# Side-chain replacements in a minibinder against an anti-sigma factor antagonist

The starting design was a 66-residue minibinder that laid two helices against an anti-sigma factor antagonist from Rhodospirillales. All structures and binding effects here were computed, so experiments might show something different.

Target sequence: MDYTVRDNGGVRELELRGQMTFEADAGFREILAEWEKGGVAECVLNLSAVEYMDSAGLGLLVLANNAAKRTGVVFRLKHPRGQVRELIEISEFHTLIPCEF

Starting binder sequence: MSKEVKFIIAILLDFVSFLEYLEKNGSDEDAKDYMKVAKIIFRNLFKRLEEYGGNEYYEKYKDLVQ

This is the structural model for those sequences.
Amino acid sequence: MDYTVRDNGGVRELELRGQMTFEADAGFREILAEWEKGGVAECVLNLSAVEYMDSAGLGLLVLANNAAKRTGVVFRLKHPRGQVRELIEISEFHTLIPCEF
Amino acid sequence: MSKEVKFIIAILLDFVSFLEYLEKNGSDEDAKDYMKVAKIIFRNLFKRLEEYGGNEYYEKYKDLVQ
């Protein structure tokens, strides 16, 4: 899993690419470490280029959401597509973390 | 078994496997946080599973939503 960062006024948007599985753990730890430093008021994960997600990927999102609560970061998702959108919709994951489709 | 039921069951089994992984390898706090969210997700998935007649898997996994 790779990502591109765009920062604007304390809002950090991350365009994620590839697969959200166990292998995404290292990338997520990097993202969360920046929240601990301060200076991020809101983080948006753009999922439009994520090709696949499993329960490990959803678990990483849960851990990120809890870290956002601890650090005061507003955390939300946008634009899941394909299999990722299906997974979010059938699990109703958007009721747990704000998600713009 | 319908295509929808197969998809729901695959998701449930994948969640169980990941929860077991977190209990062995994650922090206690991470496991607690994931479990809280997993209960909500499982309730939603079980509701859909019941609608499509997949009751045998409800008995296996029902304790995760309580």

On the binder's first helix, F7, I8 and I11 covered target E86, L87 and I90. Binder D14, F15 and F18 gathered around target S55, and binder Y21 met target F22. The second helix ran from target L63 and N66, past V62 and L96, to target E92, which formed a salt bridge with binder R48.

Each variant was built on, and compared with, the best design so far, called the reference. All replacements were in the binder.

## Y34Q

For the Y34Q variant, binding was expected to be much stronger than the starting design's. On the second helix, tyrosine had rested against target G59 and V62. Glutamine kept those contacts, reached target L63 and hydrogen-bonded to the backbone of target G59. Glycine leaves its backbone accessible, which probably suited a slim, flexible amide better than a ring. This variant became the reference.

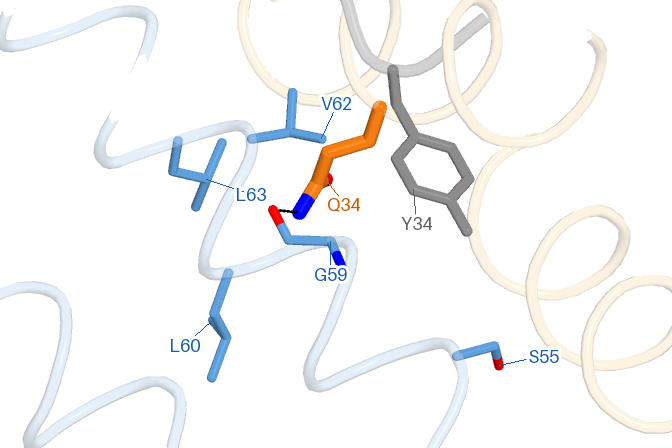
Y34Q, with the old side chain in gray, the new in orange, and target S55, G59, L60, V62 and L63 in blue. Throughout, dashed lines are the polar contacts of just the one model drawn; only those that persist from model to model count as bonds in the text.

## F7L, F15A, N44H and L45V

With F7L, F15A, N44H and L45V, predicted binding suffered badly. In the reference, F7 had touched target E86 and I90, and F15 target S55 and L58. Binder N44 had hydrogen-bonded to the backbone of target S91, while L45 lay on target I90 and S91. The variant could not be placed reliably on the target. Shrinking several hydrophobic side chains may have removed too much packing, but no single replacement could be blamed.

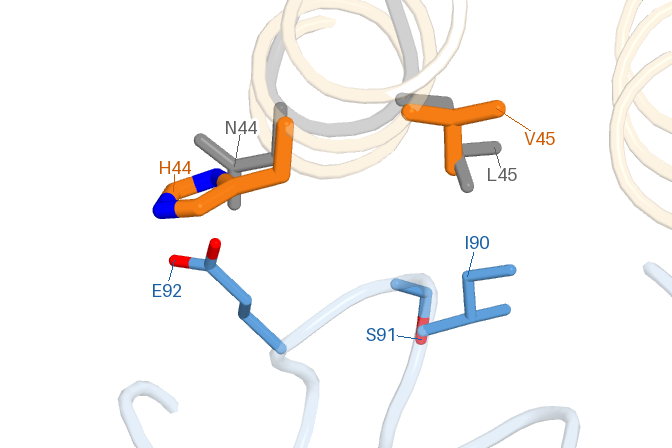
N44H and L45V, laid onto the earlier design's pose, near target I90, S91 and E92.

## D14N and L45F

Next came D14N with L45F, which tended to worsen modelled binding greatly. Binder D14 had hydrogen-bonded to the side chain and backbone of target S55, despite the nearby negative charge of target D54. Asparagine would remove that repulsion but might weaken the bonds, and phenylalanine might crowd target I90 and S91. No trustworthy complex emerged to support either explanation.

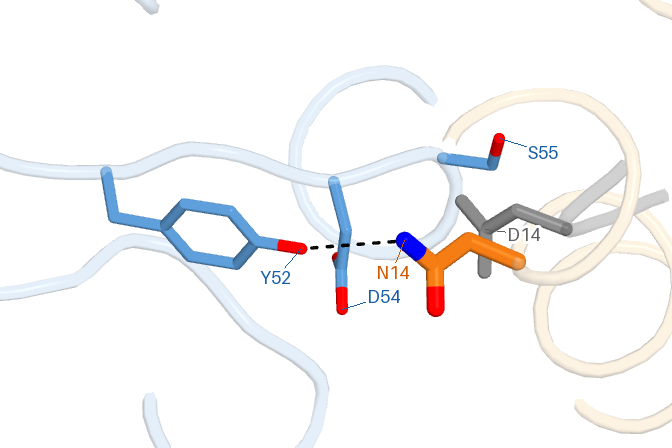
D14N beside target Y52, D54 and S55.

## F18Y, Y21S, Q34V and L45V

The variant with F18Y, Y21S, Q34V and L45V was predicted to be far less able to bind. Binder F18 had covered target S55, A56 and G59, Y21 had met target F22, and L45 had touched target I90 and S91. The new contacts were uncertain, although valine at 34 could not have made glutamine's side-chain hydrogen bond, and serine offered little in place of an aromatic ring.

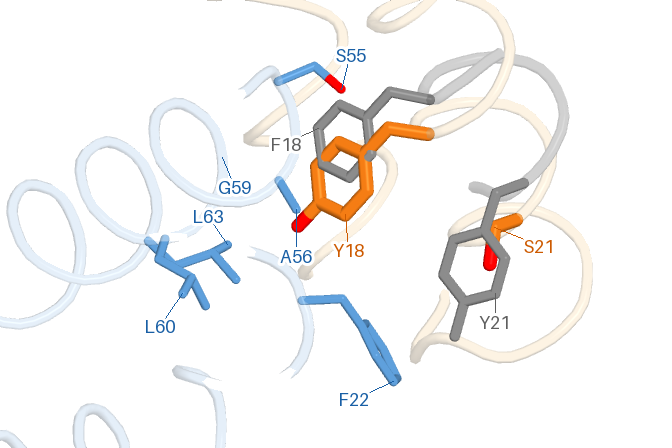
F18Y and Y21S with target residues including F22, S55, A56 and G59.

## R48V

R48V rendered the binder much less potent than the reference in the predictions. Late in the second helix, arginine had both leaned on target I90 and paired with target E92. Valine kept the hydrophobic contact but lost the salt bridge, suggesting that the positive charge mattered.

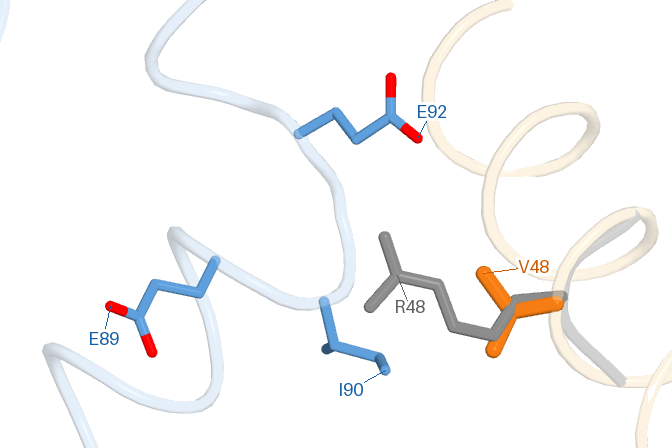
R48V beside target E89, I90 and E92.

## D14L

The computed reading of D14L was a probable large loss in affinity. Leucine is close to aspartate in size, but its side chain cannot hydrogen-bond to target S55, and the variant had no dependable binding position. The polar bonds appeared to be worth more than relief from the charge of target D54.

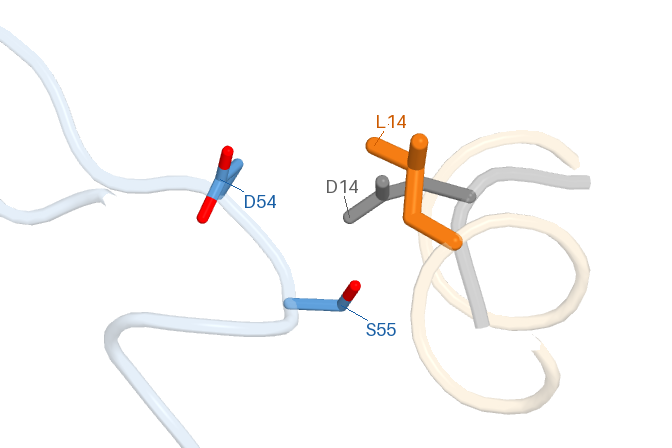
D14L beside target D54 and S55.

## Y21W and D30L

For the variant with Y21W and D30L, binding was expected to be much weaker than the reference's. Binder Y21 had rested on target F22, while D30, early in the second helix, touched target L63 and formed a salt bridge with target R29. The new arrangement was unresolved. The lost charge, the bulkier ring or both could have been responsible.

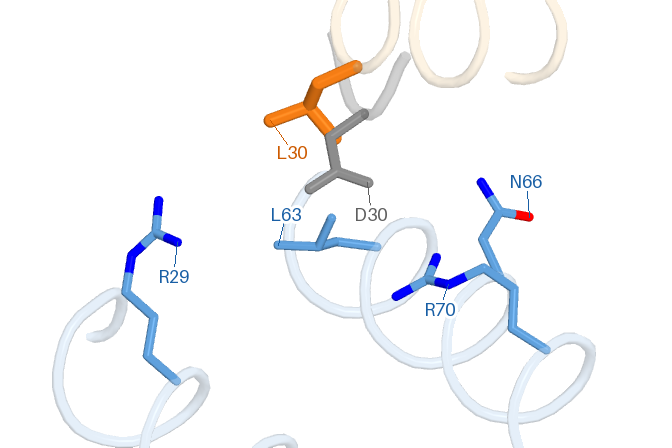
D30L with target R29, L63, N66 and R70.

## F18A, Y21A, D33E and L45Y

With F18A, Y21A, D33E and L45Y, predicted binding fell steeply. The alanines removed rings that had covered target F22, S55, A56 and G59. Glutamate lengthened a side chain that had hydrogen-bonded to target N66, and tyrosine added bulk where leucine had met target I90 and S91. Lost packing and crowding were both plausible, but the modelled complex was too uncertain to tell.

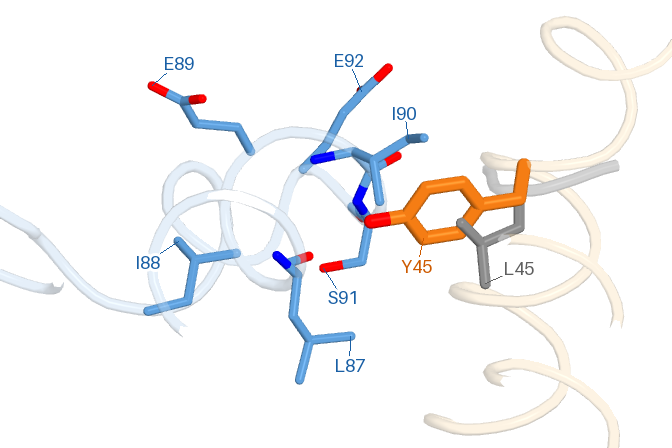
L45Y, laid onto the earlier design's pose, near target residues L87 through E92.

## D33E and F42I

Next came D33E with F42I, which tended to improve modelled binding greatly. At 33, glutamate gave up the hydrogen bond to target N66 but still lay against it and also reached target V62. Binder D30 now hydrogen-bonded to target N66 and lost its salt bridge with target R29, while binder L45 lost touch with target S91.

Position 42, also on the second helix, had no lasting target contact before or after. The gain could have come from the rearrangement around target N66 or from packing within the binder. Both replacements entered the reference.

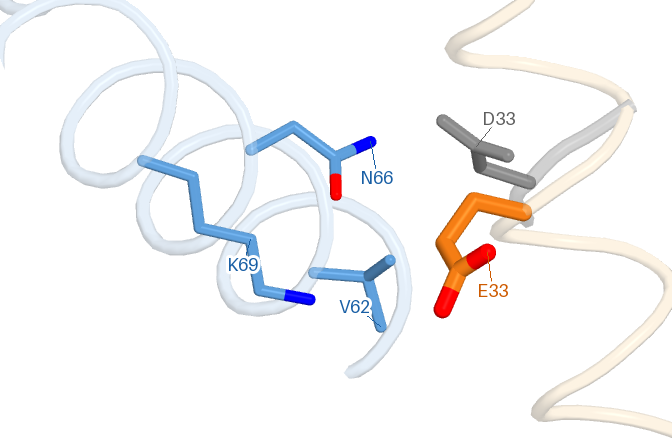
D33E with target V62, N66 and K69.

## F7V

The F7V variant was predicted to be better able to bind. Phenylalanine had lain against target E86 and I90, which valine only grazed. Binder I11 took over from binder I8 in contacting target I90. These shifts did not clearly explain the gain. F7V was carried forward.

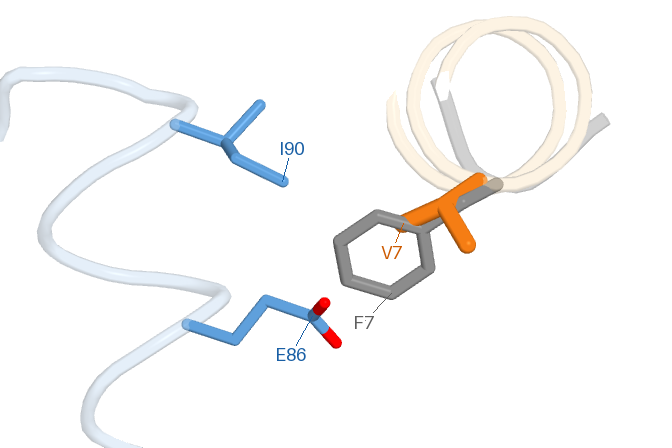
F7V beside target E86 and I90.

## L45W and R48F

L45W with R48F rendered the binder far less potent in the predictions. Both original residues had touched target I90. In this reference, R48 also hydrogen-bonded to the backbone of target E89 and I90 and paired with target E92. Phenylalanine could supply none of those polar interactions, and tryptophan may have been too large, though the variant could not be positioned with confidence.

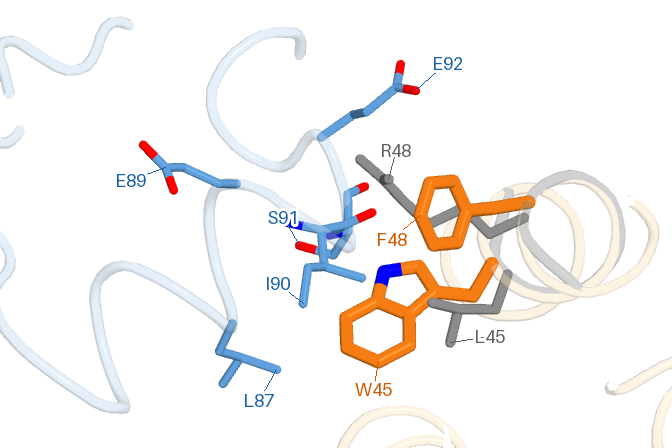
L45W and R48F with target L87, E89, I90, S91 and E92.

## V7F, I11A, R48K and G54V

The computed reading of V7F, I11A, R48K and G54V was a probable gain in affinity. Alanine at 11 only brushed target L87 and I90, where isoleucine had packed, while the restored F7 spread across target Q83, E86, L87 and I90. The smaller neighbour may have made room for the ring.

Lysine at 48 lost arginine's backbone hydrogen bonds but kept the contact with target I90 and the salt bridge with target E92. Binder position 54, in a loop, made no consistent target contact in either form. Elsewhere, binder I8 regained target I90, and binder I41 met target F93. All four replacements entered the reference, with their separate contributions unknown.

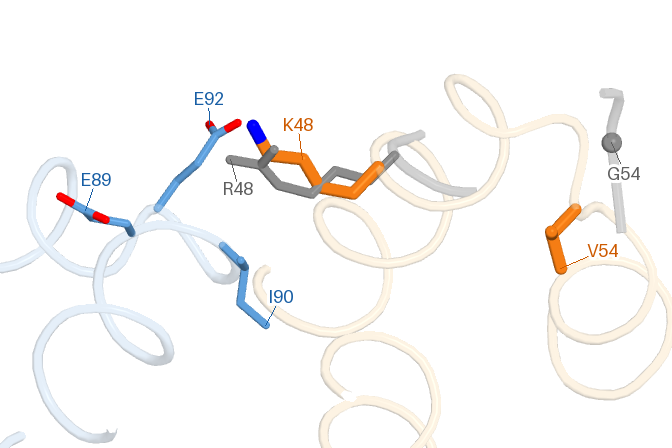
R48K and G54V, shown with target E89, I90 and E92.

## E50R and V54I

For the variant with E50R and V54I, binding was expected to be on par with the reference's. Neither position 50 on the second helix nor position 54 in the loop engaged the target steadily, before or after, which probably explained why even a charge reversal mattered little. The reference was kept.

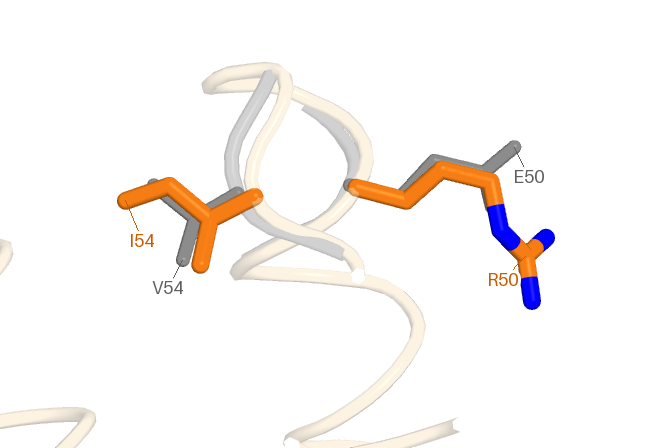
E50R and V54I, with no target residue close enough to be drawn.

## I8F and F18Y

With I8F and F18Y, predicted binding suffered greatly. The larger side chains kept the same partners: target I90 for position 8, and target S55, A56 and G59 for position 18. On the second helix, however, binder I40, I41 and N44 lost their packing against target L96, F93 and E92, respectively. Extra bulk on one helix may have disturbed the seating of the other.

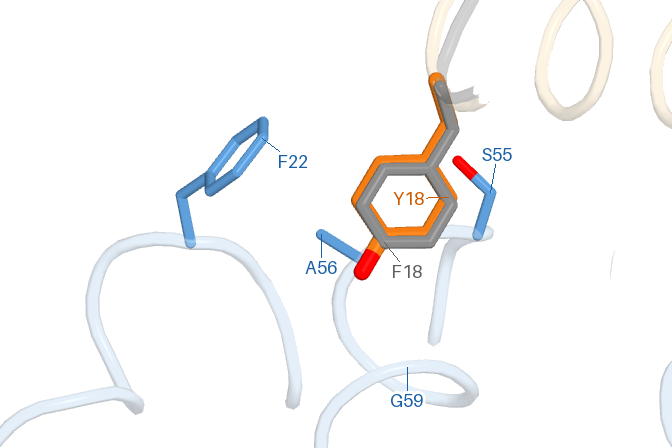
F18Y with target F22, S55, A56 and G59.

## F7N and F15S

Next came F7N with F15S, which tended to leave modelled binding alone. Asparagine exchanged the broad packing of F7 for a hydrogen bond to target E86. Serine exchanged packing against target S55 and L58 for hydrogen bonds to that same S55, while binder D14 lost its backbone bond to it. The new polar contacts may have offset the lost hydrophobic surface. Neither replacement was carried forward.

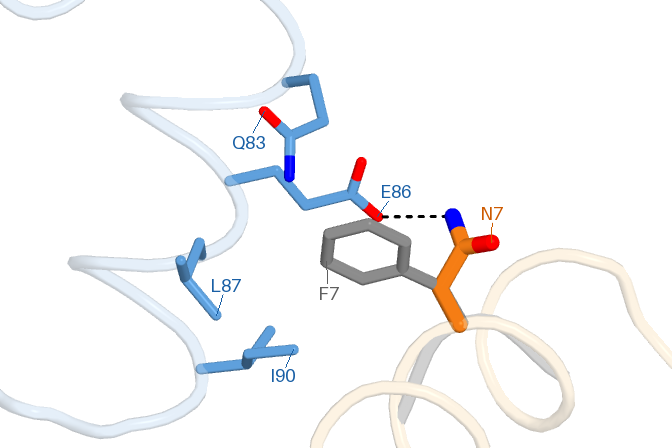
F7N with target Q83, E86, L87 and I90.

## E51G and Y52K

The variant with E51G and Y52K was predicted to be about as able to bind as the reference. These positions at the end of the second helix had no persistent target contact in either design. Binder I40 and I41 lost touch with target L96 and F93, respectively, suggesting that these contacts alone were not decisive. The reference was unchanged.

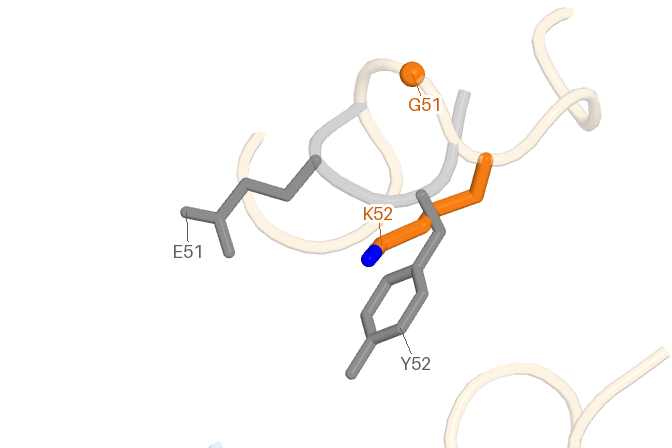
E51G and Y52K, with the old binder laid onto the new pose and no target residue near enough to be drawn.

## The best design and what the predictions favored

The best design was the variant made with V7F, I11A, R48K and G54V. It differed from the start by I11A, D33E, Y34Q, F42I, R48K and G54V. Its predicted binding was far stronger than the starting design's, and its interface was modelled with confidence.

Final binder sequence: MSKEVKFIIAALLDFVSFLEYLEKNGSDEDAKEQMKVAKIIIRNLFKKLEEYGVNEYYEKYKDLVQ

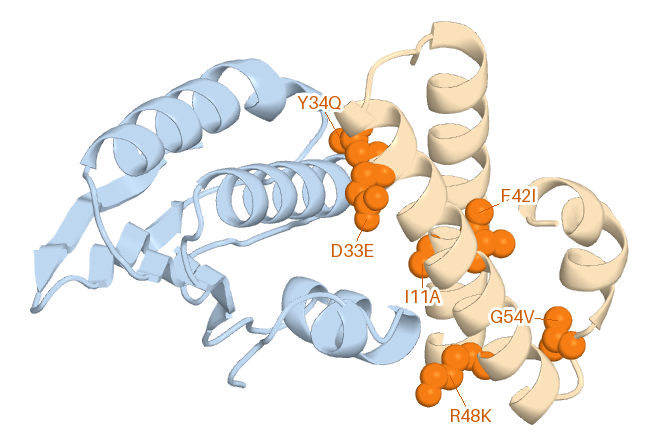
The whole final complex, with the target in pale blue, the binder in pale orange and side chains that differ from the start as orange spheres.

The predictions most clearly favored well-placed polar side chains on the binder: aspartate at 14 for target S55, glutamine at 34 for the backbone of target G59, and lysine or arginine at 48 for target E92. Hydrophobic replacements at 14 and 48 were costly even alone. Acidic residues at 30 and 33 appeared to suit the region around target N66 and R70, although D33E gained only alongside F42I.

Around these anchors, the predictions favored keeping binder F18 over target A56 and G59, Y21 against target F22, and L45 against target I90. Every variant that shrank or enlarged these side chains fared much worse, though always with other replacements present. Binder positions 7, 11 and 15 accepted smaller side chains in some combinations, and the paired replacements among positions 50 to 54 made little difference. The predictions therefore argued mainly against removing the polar anchors, stripping the rings at 18 and 21, or adding bulk where the helices already fitted closely.